Antibody mutations at the surface of an acyl carrier protein

The target is a bacterial acyl carrier protein, a member of the family of small, acidic proteins that ferry growing acyl chains between enzymes. The site spans several short helices and their connecting loops, mixing acidic side chains with a hydrophobic patch.

The target sequence is: MSVQHEIRQFIIDNFLMGQDSDDLKDDSSFLEEGVIDSTGVLELVGFLEENYNIKVEDEELIPENLDSIKNICAYIKLKRSN

The starting binder is an antibody Fv: VH: QVQLQESGPGLVKPSETLSLTCTVSGGSVSRRNLYWGWIRQPPGKGLEWIGSIDQSGSTYYNPSLKSRVTISVDTSKNQFSLKMNSMTAADTAVYYCAREVEGGYRAFGLTLRLMAKYWGQGTLVTVSS VL: QSALTQPPSVSGAPGQRVAISCTGSSANIGAGMAVHWYQQLPRTAPKLLIYGGSLRASGVPDRFSGSQSGTSASLVITGLQPEDEADYFCQSWDVSLNAAVFGTGTKVTVL

Predicted starting complex, target first:
Amino acid sequence: MSVQHEIRQFIIDNFLMGQDSDDLKDDSSFLEEGVIDSTGVLELVGFLEENYNIKVEDEELIPENLDSIKNICAYIKLKRSN
Amino acid sequence: QVQLQESGPGLVKPSETLSLTCTVSGGSVSRRNLYWGWIRQPPGKGLEWIGSIDQSGSTYYNPSLKSRVTISVDTSKNQFSLKMNSMTAADTAVYYCAREVEGGYRAFGLTLRLMAKYWGQGTLVTVSS
Amino acid sequence: QSALTQPPSVSGAPGQRVAISCTGSSANIGAGMAVHWYQQLPRTAPKLLIYGGSLRASGVPDRFSGSQSGTSASLVITGLQPEDEADYFCQSWDVSLNAAVFGTGTKVTVL
């Protein structure tokens, strides 16, 4: 499975009650669509660190890295290439 | 796609209770992190937040209206509702329902509360006096 | 008072820049509560333009921008278009009232 598919499935299962929707596009803002609250950010970080063997630093908890499936995929790609 | 639709009477007599329902489609009223709100606008005037309810049933009300307002959610019908007692001519307004969000990213330096992205089309409620 | 203060009206010619202020207090904007901005075209529901102080909602043109500092916020429209003629409202949370508060509204007129 692609990283994009894995991230989308995690979001659907954990924050969207298992309901896949065309309204959640890869570039949809999680903040704008109310997908993730503050507890949800911690759950997401835990998932990313465990499944992709990366370390998410506190200063990296920003919308540019985490606020969409697209942003998360780009962030993981960057973290793995180093 | 999330859509909201207000329903209820367009005419209410003075001293009676207004009862409005908002039907949600393309999304669930039970989603965590969402709030379901009512906002009104008297003709030619500004917006006034009435109150909101979250998925746990916790309610937040405009202090100026709190004594006469009840907001509730019906998860089996995917709806939320507004009751407002003791209506007067000053309560004549377009009533909107809305889906509201609180942000999870306190690392932005700002606290995001009750951002309303999805709105119903609004329903005019006239209180005849 | 529970409202955020906005100028009643601003105007500009097509292509010009207009700015709309939103003035609050230490209990709302000054407490670090993010400002949201809504556009309301005639006989329509409000539409989200800016949220979280400066974030543009999806589908909103780049000519709209928001900022906030201290107890105030600003919505700026550059390259003013005829379709921007509308009412604009700011919104913030007020921690002392435990309530959402809207601005008084600004009518933008395109000359």

Numbering runs sequentially along each chain, without an antibody numbering scheme. Binder residues carry VH or VL, and unprefixed residues belong to the target. Every structure and binding effect here comes from computation, not experiment.

At the outset, VH CDR-H1 lies against Phe15, Leu16, Met17 and Asp37. VH CDR-H3 reaches from the acidic pair Glu32 and Glu33 to hydrophobic Leu31, Val41, Ile62 and Pro63, while VL also meets Glu32. Each candidate is built on, and compared with, the best design so far, called the reference.

We begin with VH S28K in CDR-H1, where the serine only grazes Met17. Basically, S28K pushes predicted binding upward, and it becomes the reference. The lysine just brushes Gln19, while VH Tyr105 gains packing against Ile36. Extra positive charge might suit an acidic target, but the lysine's own contacts don't explain the gain.

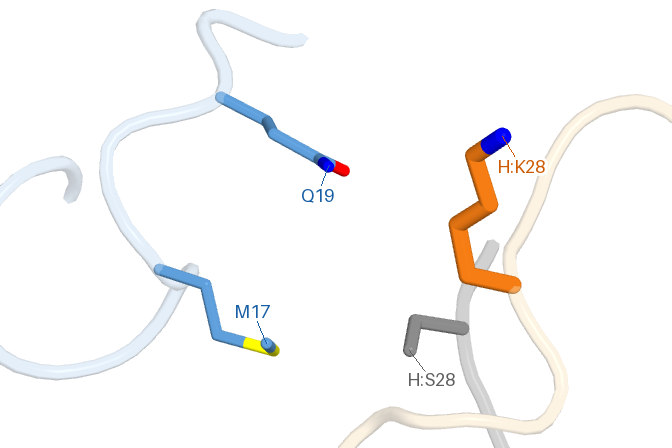
VH S28K near Met17 and Gln19, with the old side chain in gray, the new one in orange and target residues in blue. Here and below, any dashes link polar atoms that lie close in one sampled model; the text follows the consensus of the predictions, so the two can differ.

Along the same loop is VH N33W. The asparagine hydrogen-bonds to the Gly34 backbone and packs against Asp37. Applied to this binder, N33W yields a looser predicted binder and is dropped. Tryptophan reaches Phe15, Val35, Ile36 and Asp37, hydrogen-bonding to the last, but loses the Gly34 bond. Its bulk may fit poorly against this loop despite the wider contact.

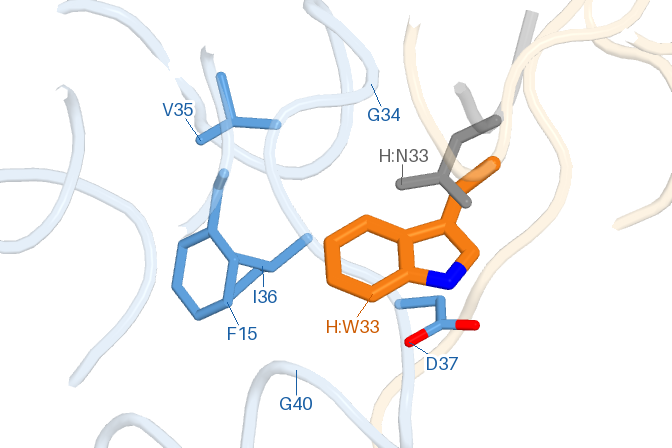
VH N33W beside Phe15 and the stretch from Gly34 to Asp37.

VH N33V replaces the same asparagine, with its Gly34 bond and Asp37 packing, by a small branched residue. The variant's predicted affinity stays about level with the reference, so asparagine remains. Valine packs against Gly34 and Asp37, and VH Arg32 gains a salt bridge to Asp37. Compact size seems to matter more here than the hydrogen bond.

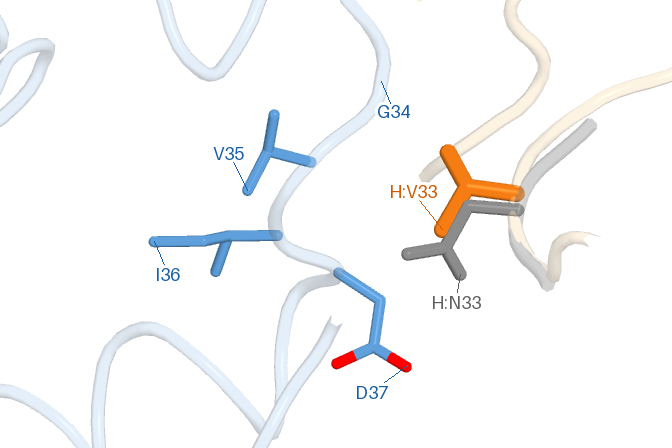
VH N33V with Gly34, Val35, Ile36 and Asp37.

Let's talk about VL S58G in CDR-L2, where serine makes a backbone hydrogen bond to Glu32. It hurts predicted binding and is discarded. Glycine keeps that bond, so the cause is uncertain. It may loosen the loop, and it lacks the hydroxyl that also bonds to Glu32 in the starting model.

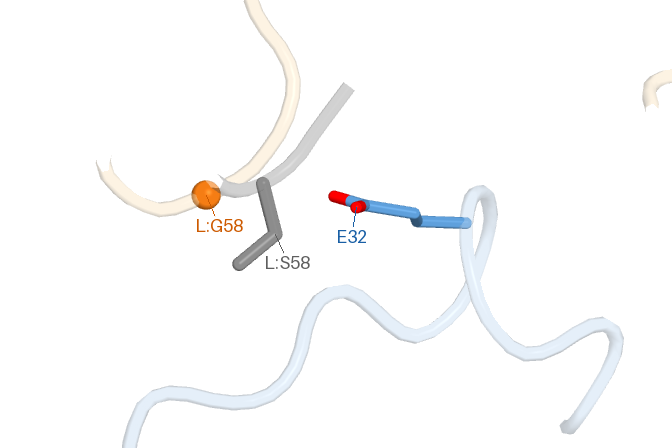
VL S58G next to Glu32.

Next door, VL A57L enlarges an alanine that hardly reaches Glu32. Basically, A57L moves predicted binding nowhere, and alanine stays. Leucine does pack against Glu32, but VH Tyr118 loses its packing on Glu33, so the two changes may cancel.

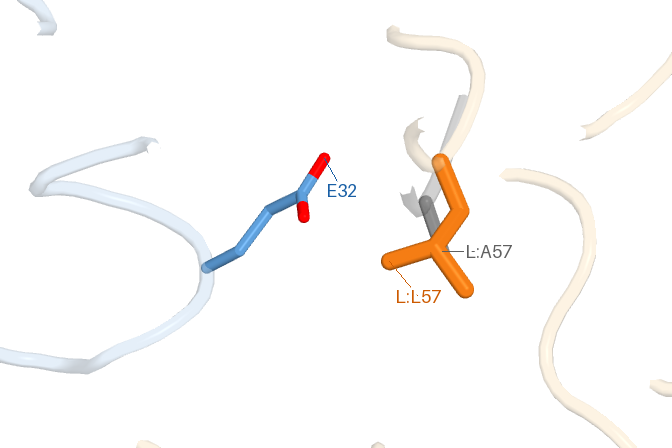
VL A57L next to Glu32.

VL Y51G changes a framework tyrosine that hydrogen-bonds to Ser29 and packs against Glu32. This mutation yields a far looser binder in the prediction and is rejected. The complex cannot be placed reliably, so there are no new contacts to describe. The ring plausibly helps seat the antibody on the target.

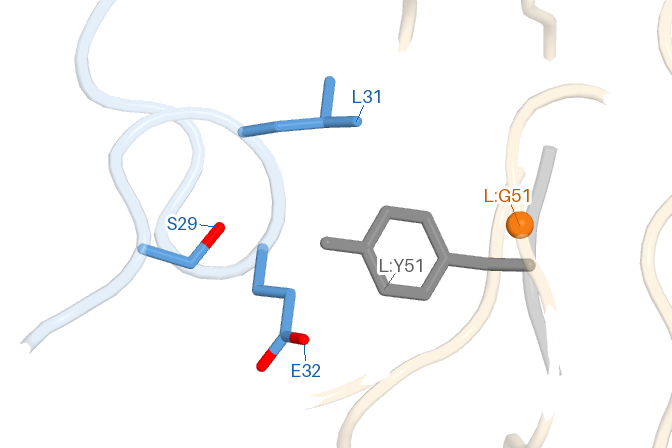
VL Y51G with Ser29, Leu31 and Glu32.

VH K28N revisits the lysine that brushes Gln19. This variant's computed affinity roughly matches the reference, which keeps lysine. Asparagine packs against Met17, and VH Arg31 picks up Leu16. Since a neutral residue does as well, positive charge looks unnecessary at this position.

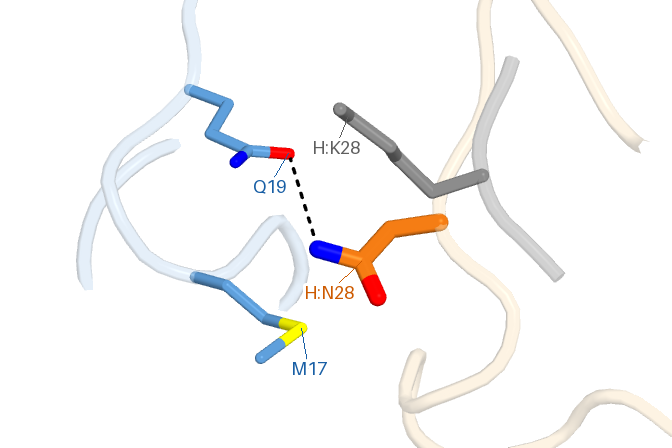
VH K28N near Met17 and Gln19.

Now consider VL Y51R, again replacing the tyrosine that meets Ser29 and Glu32. It hurts predicted binding severely, and tyrosine stays. Yet arginine preserves both contacts and adds salt bridges to Glu32 and Asp67. Together with the glycine result, this suggests a need for the rigid aromatic ring, which a flexible, charged chain cannot replace.

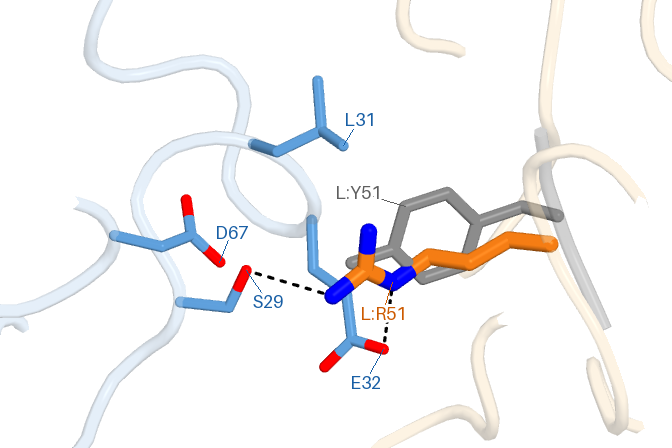
VL Y51R among Ser29, Leu31, Glu32 and Asp67.

In CDR-H3, VH K117R swaps a lysine that packs against and forms salt bridges with both Glu32 and Glu33. Basically, K117R lifts predicted binding, and it joins VH S28K in the reference. Arginine keeps the packing and salt bridge with Glu32 alone. Its flat guanidinium group may pair better with that carboxylate, though the contacts don't establish this.

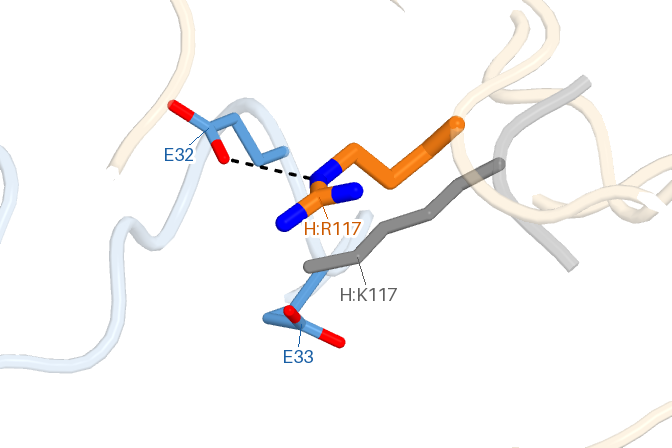
VH K117R with Glu32 and Glu33.

VH R106D reverses the charge of a CDR-H3 arginine that has no consistent target contact. The result is a looser predicted binder, which is set aside. Aspartate only skims Ser38. Longer-range repulsion from the acidic surface, or a changed loop shape, could account for the loss.

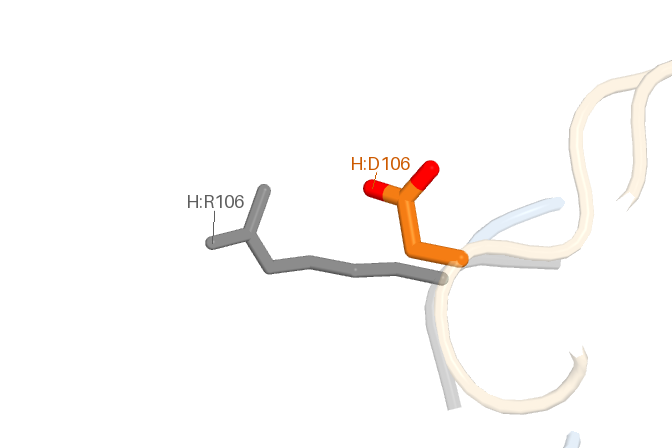
VH R106D, with no target residue close enough to draw.

VH F108Y adds a hydroxyl to the CDR-H3 phenylalanine nestled against Leu31, Val41, Leu61, Ile62, Pro63 and Leu66. The variant's predicted affinity sinks far below the reference, so phenylalanine stays. Tyrosine holds no stable contact, VH Tyr105 loses its packing and backbone bond at Ile36, and VH Ala107 leaves Val41. The hydrophobic patch probably has no room or polar partner for the hydroxyl, unsettling the surrounding loop too.

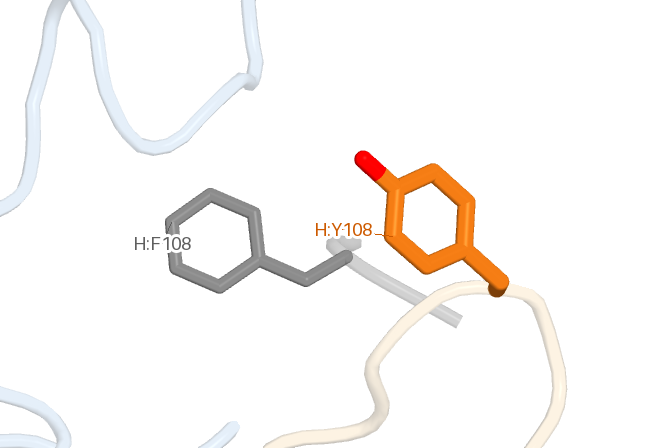
VH F108Y, with the old binder laid onto the new pose and no target residue close enough to draw.

Let's look at VH S56N, F108L and M115A together. VH Ser56 in CDR-H2 has no regular contact, VH Phe108 fills the hydrophobic patch, and VH Met115 in CDR-H3 packs against Glu32. The combination hurts predicted binding and is dropped. The pose shifts, with leucine touching only Pro63 and neither asparagine nor alanine engaging the target. VH Tyr105 trades Ile36 for Ile62, Pro63 and Asp67, and VH Ala107 loses Val41. Lost packing is a plausible cause, but this candidate cannot single out a mutation.

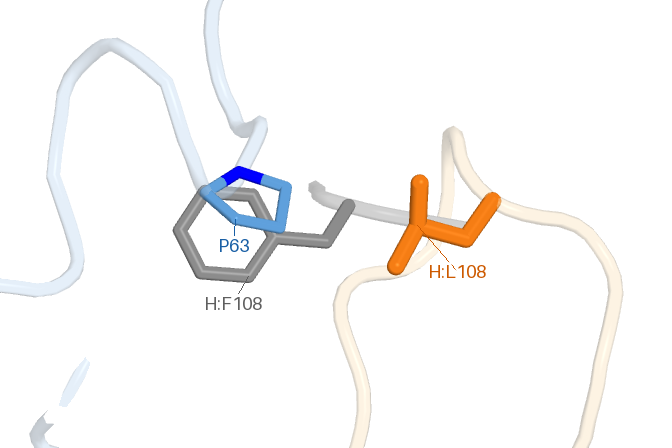
VH F108L near Pro63, with the old binder laid onto the new pose.

Another candidate combines VH K28S, VH G104S and VL M33E. VH Lys28 and VL Met33, in CDR-L1, have no lasting contact in the reference, while VH Gly104 in CDR-H3 grazes Asp37 and Ser38. Basically, the trio pushes predicted binding upward and becomes the reference, undoing VH S28K. VH Ser104 just touches Ser38, and the other two positions still make no stable contact. The contacts don't explain the gain, and no one mutation can take the credit.

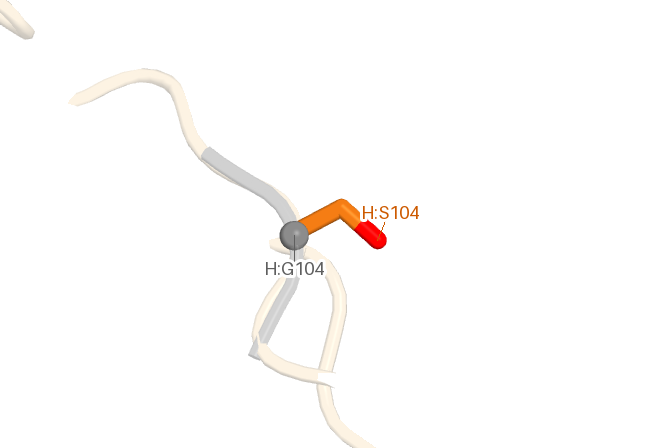
VH G104S, with no target residue close enough to draw.

VH R117T replaces the arginine that packs against Glu32 and pairs with its charge. Applied here, it yields a looser predicted binder, so arginine stays. Threonine keeps the packing but cannot form the salt bridge, and new contacts from VH Arg99 to Glu32 and Glu33 apparently don't compensate. The position seems to favor a long, positive side chain.

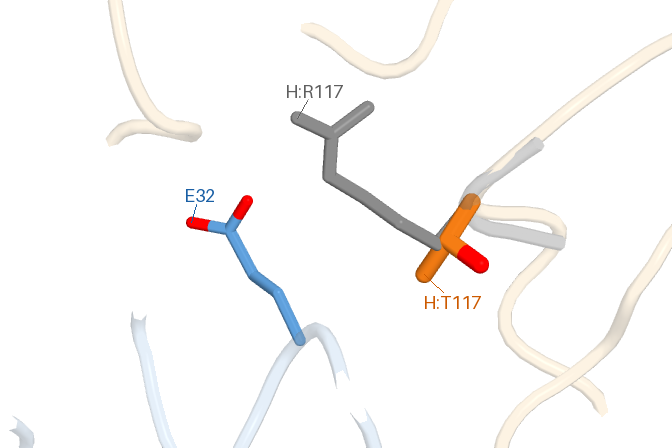
VH R117T next to Glu32.

VH M115F, VH Y118L and VL A57V arrive together. VH Met115 packs against Glu32, VH Tyr118 in CDR-H3 packs against and hydrogen-bonds to Glu33, and VL Ala57 skims Glu32. This variant's predicted affinity falls far below the reference, and none is kept. Phenylalanine only brushes Leu31 and Glu32, leucine loses Glu33, and valine packs against Glu32. VH Arg117 gains a salt bridge to Glu33, but VH Asn33 loses its Gly34 bond and VH Leu110 leaves Leu31. A poorer fit around the glutamates seems likely, though the blame cannot be divided.

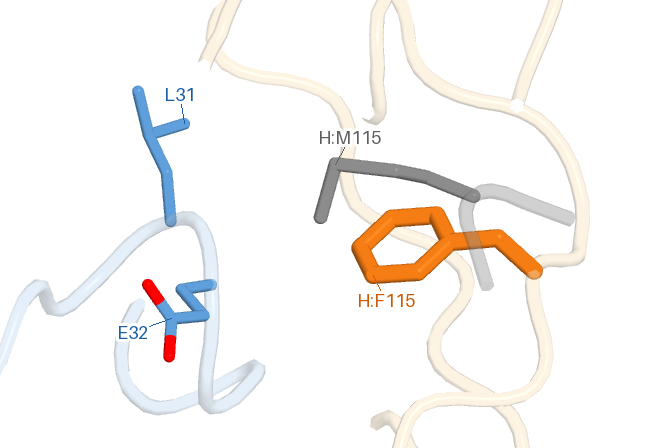
VH M115F with Leu31 and Glu32.

Let's talk about VH F108L alone, replacing the ring that covers the hydrophobic patch. It leaves predicted binding about unchanged, and phenylalanine is retained. Leucine still packs against Leu31, Val41, Leu61 and Ile62, though it misses Pro63 and Leu66. Nonpolar character thus seems more important than aromaticity. The earlier loss with VH S56N and M115A probably involved those mutations, alone or in combination with leucine.

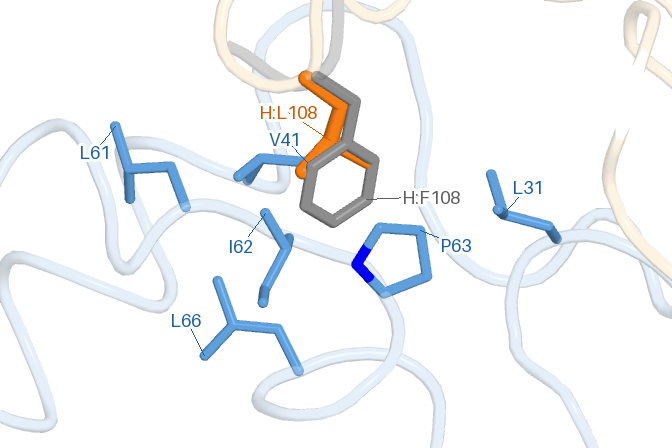
VH F108L with Leu31, Val41, Leu61, Ile62, Pro63 and Leu66.

The best design overall differs from the start by VH G104S, VH K117R and VL M33E. Its predicted binding is far better than the start's, and its interface is modelled with confidence.

Its sequences are: VH: QVQLQESGPGLVKPSETLSLTCTVSGGSVSRRNLYWGWIRQPPGKGLEWIGSIDQSGSTYYNPSLKSRVTISVDTSKNQFSLKMNSMTAADTAVYYCAREVEGSYRAFGLTLRLMARYWGQGTLVTVSS VL: QSALTQPPSVSGAPGQRVAISCTGSSANIGAGEAVHWYQQLPRTAPKLLIYGGSLRASGVPDRFSGSQSGTSASLVITGLQPEDEADYFCQSWDVSLNAAVFGTGTKVTVL

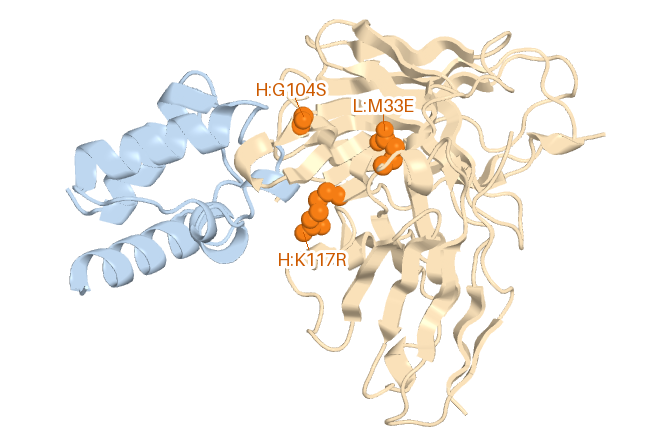
The final complex, with the target in pale blue, the binder in pale orange and side chains that differ from the start as orange spheres.

For this target, the predictions favor a nonpolar side chain, phenylalanine or leucine, at VH 108 against the patch around Leu31, Val41 and Ile62. At Glu32 they favor a long cation at VH 117, preferably arginine, alongside the ring of VL Tyr51 and serine at VL 58. VH 33 suits a compact residue beside Gly34, while VH 28 and VL 57 look tolerant. The modelled interface also rests on VH Arg99 and VH Tyr118 at Glu33, VH Arg31 and VH Arg32 along Leu16, Met17 and Asp37, and VH Tyr105 at Ile36, though none was mutated alone.

The predictions argue against tyrosine's hydroxyl at VH 108, tryptophan's bulk at VH 33, aspartate at VH 106 and losing the positive charge at VH 117. They also disfavor giving up the ring at VL 51, even in exchange for salt bridges.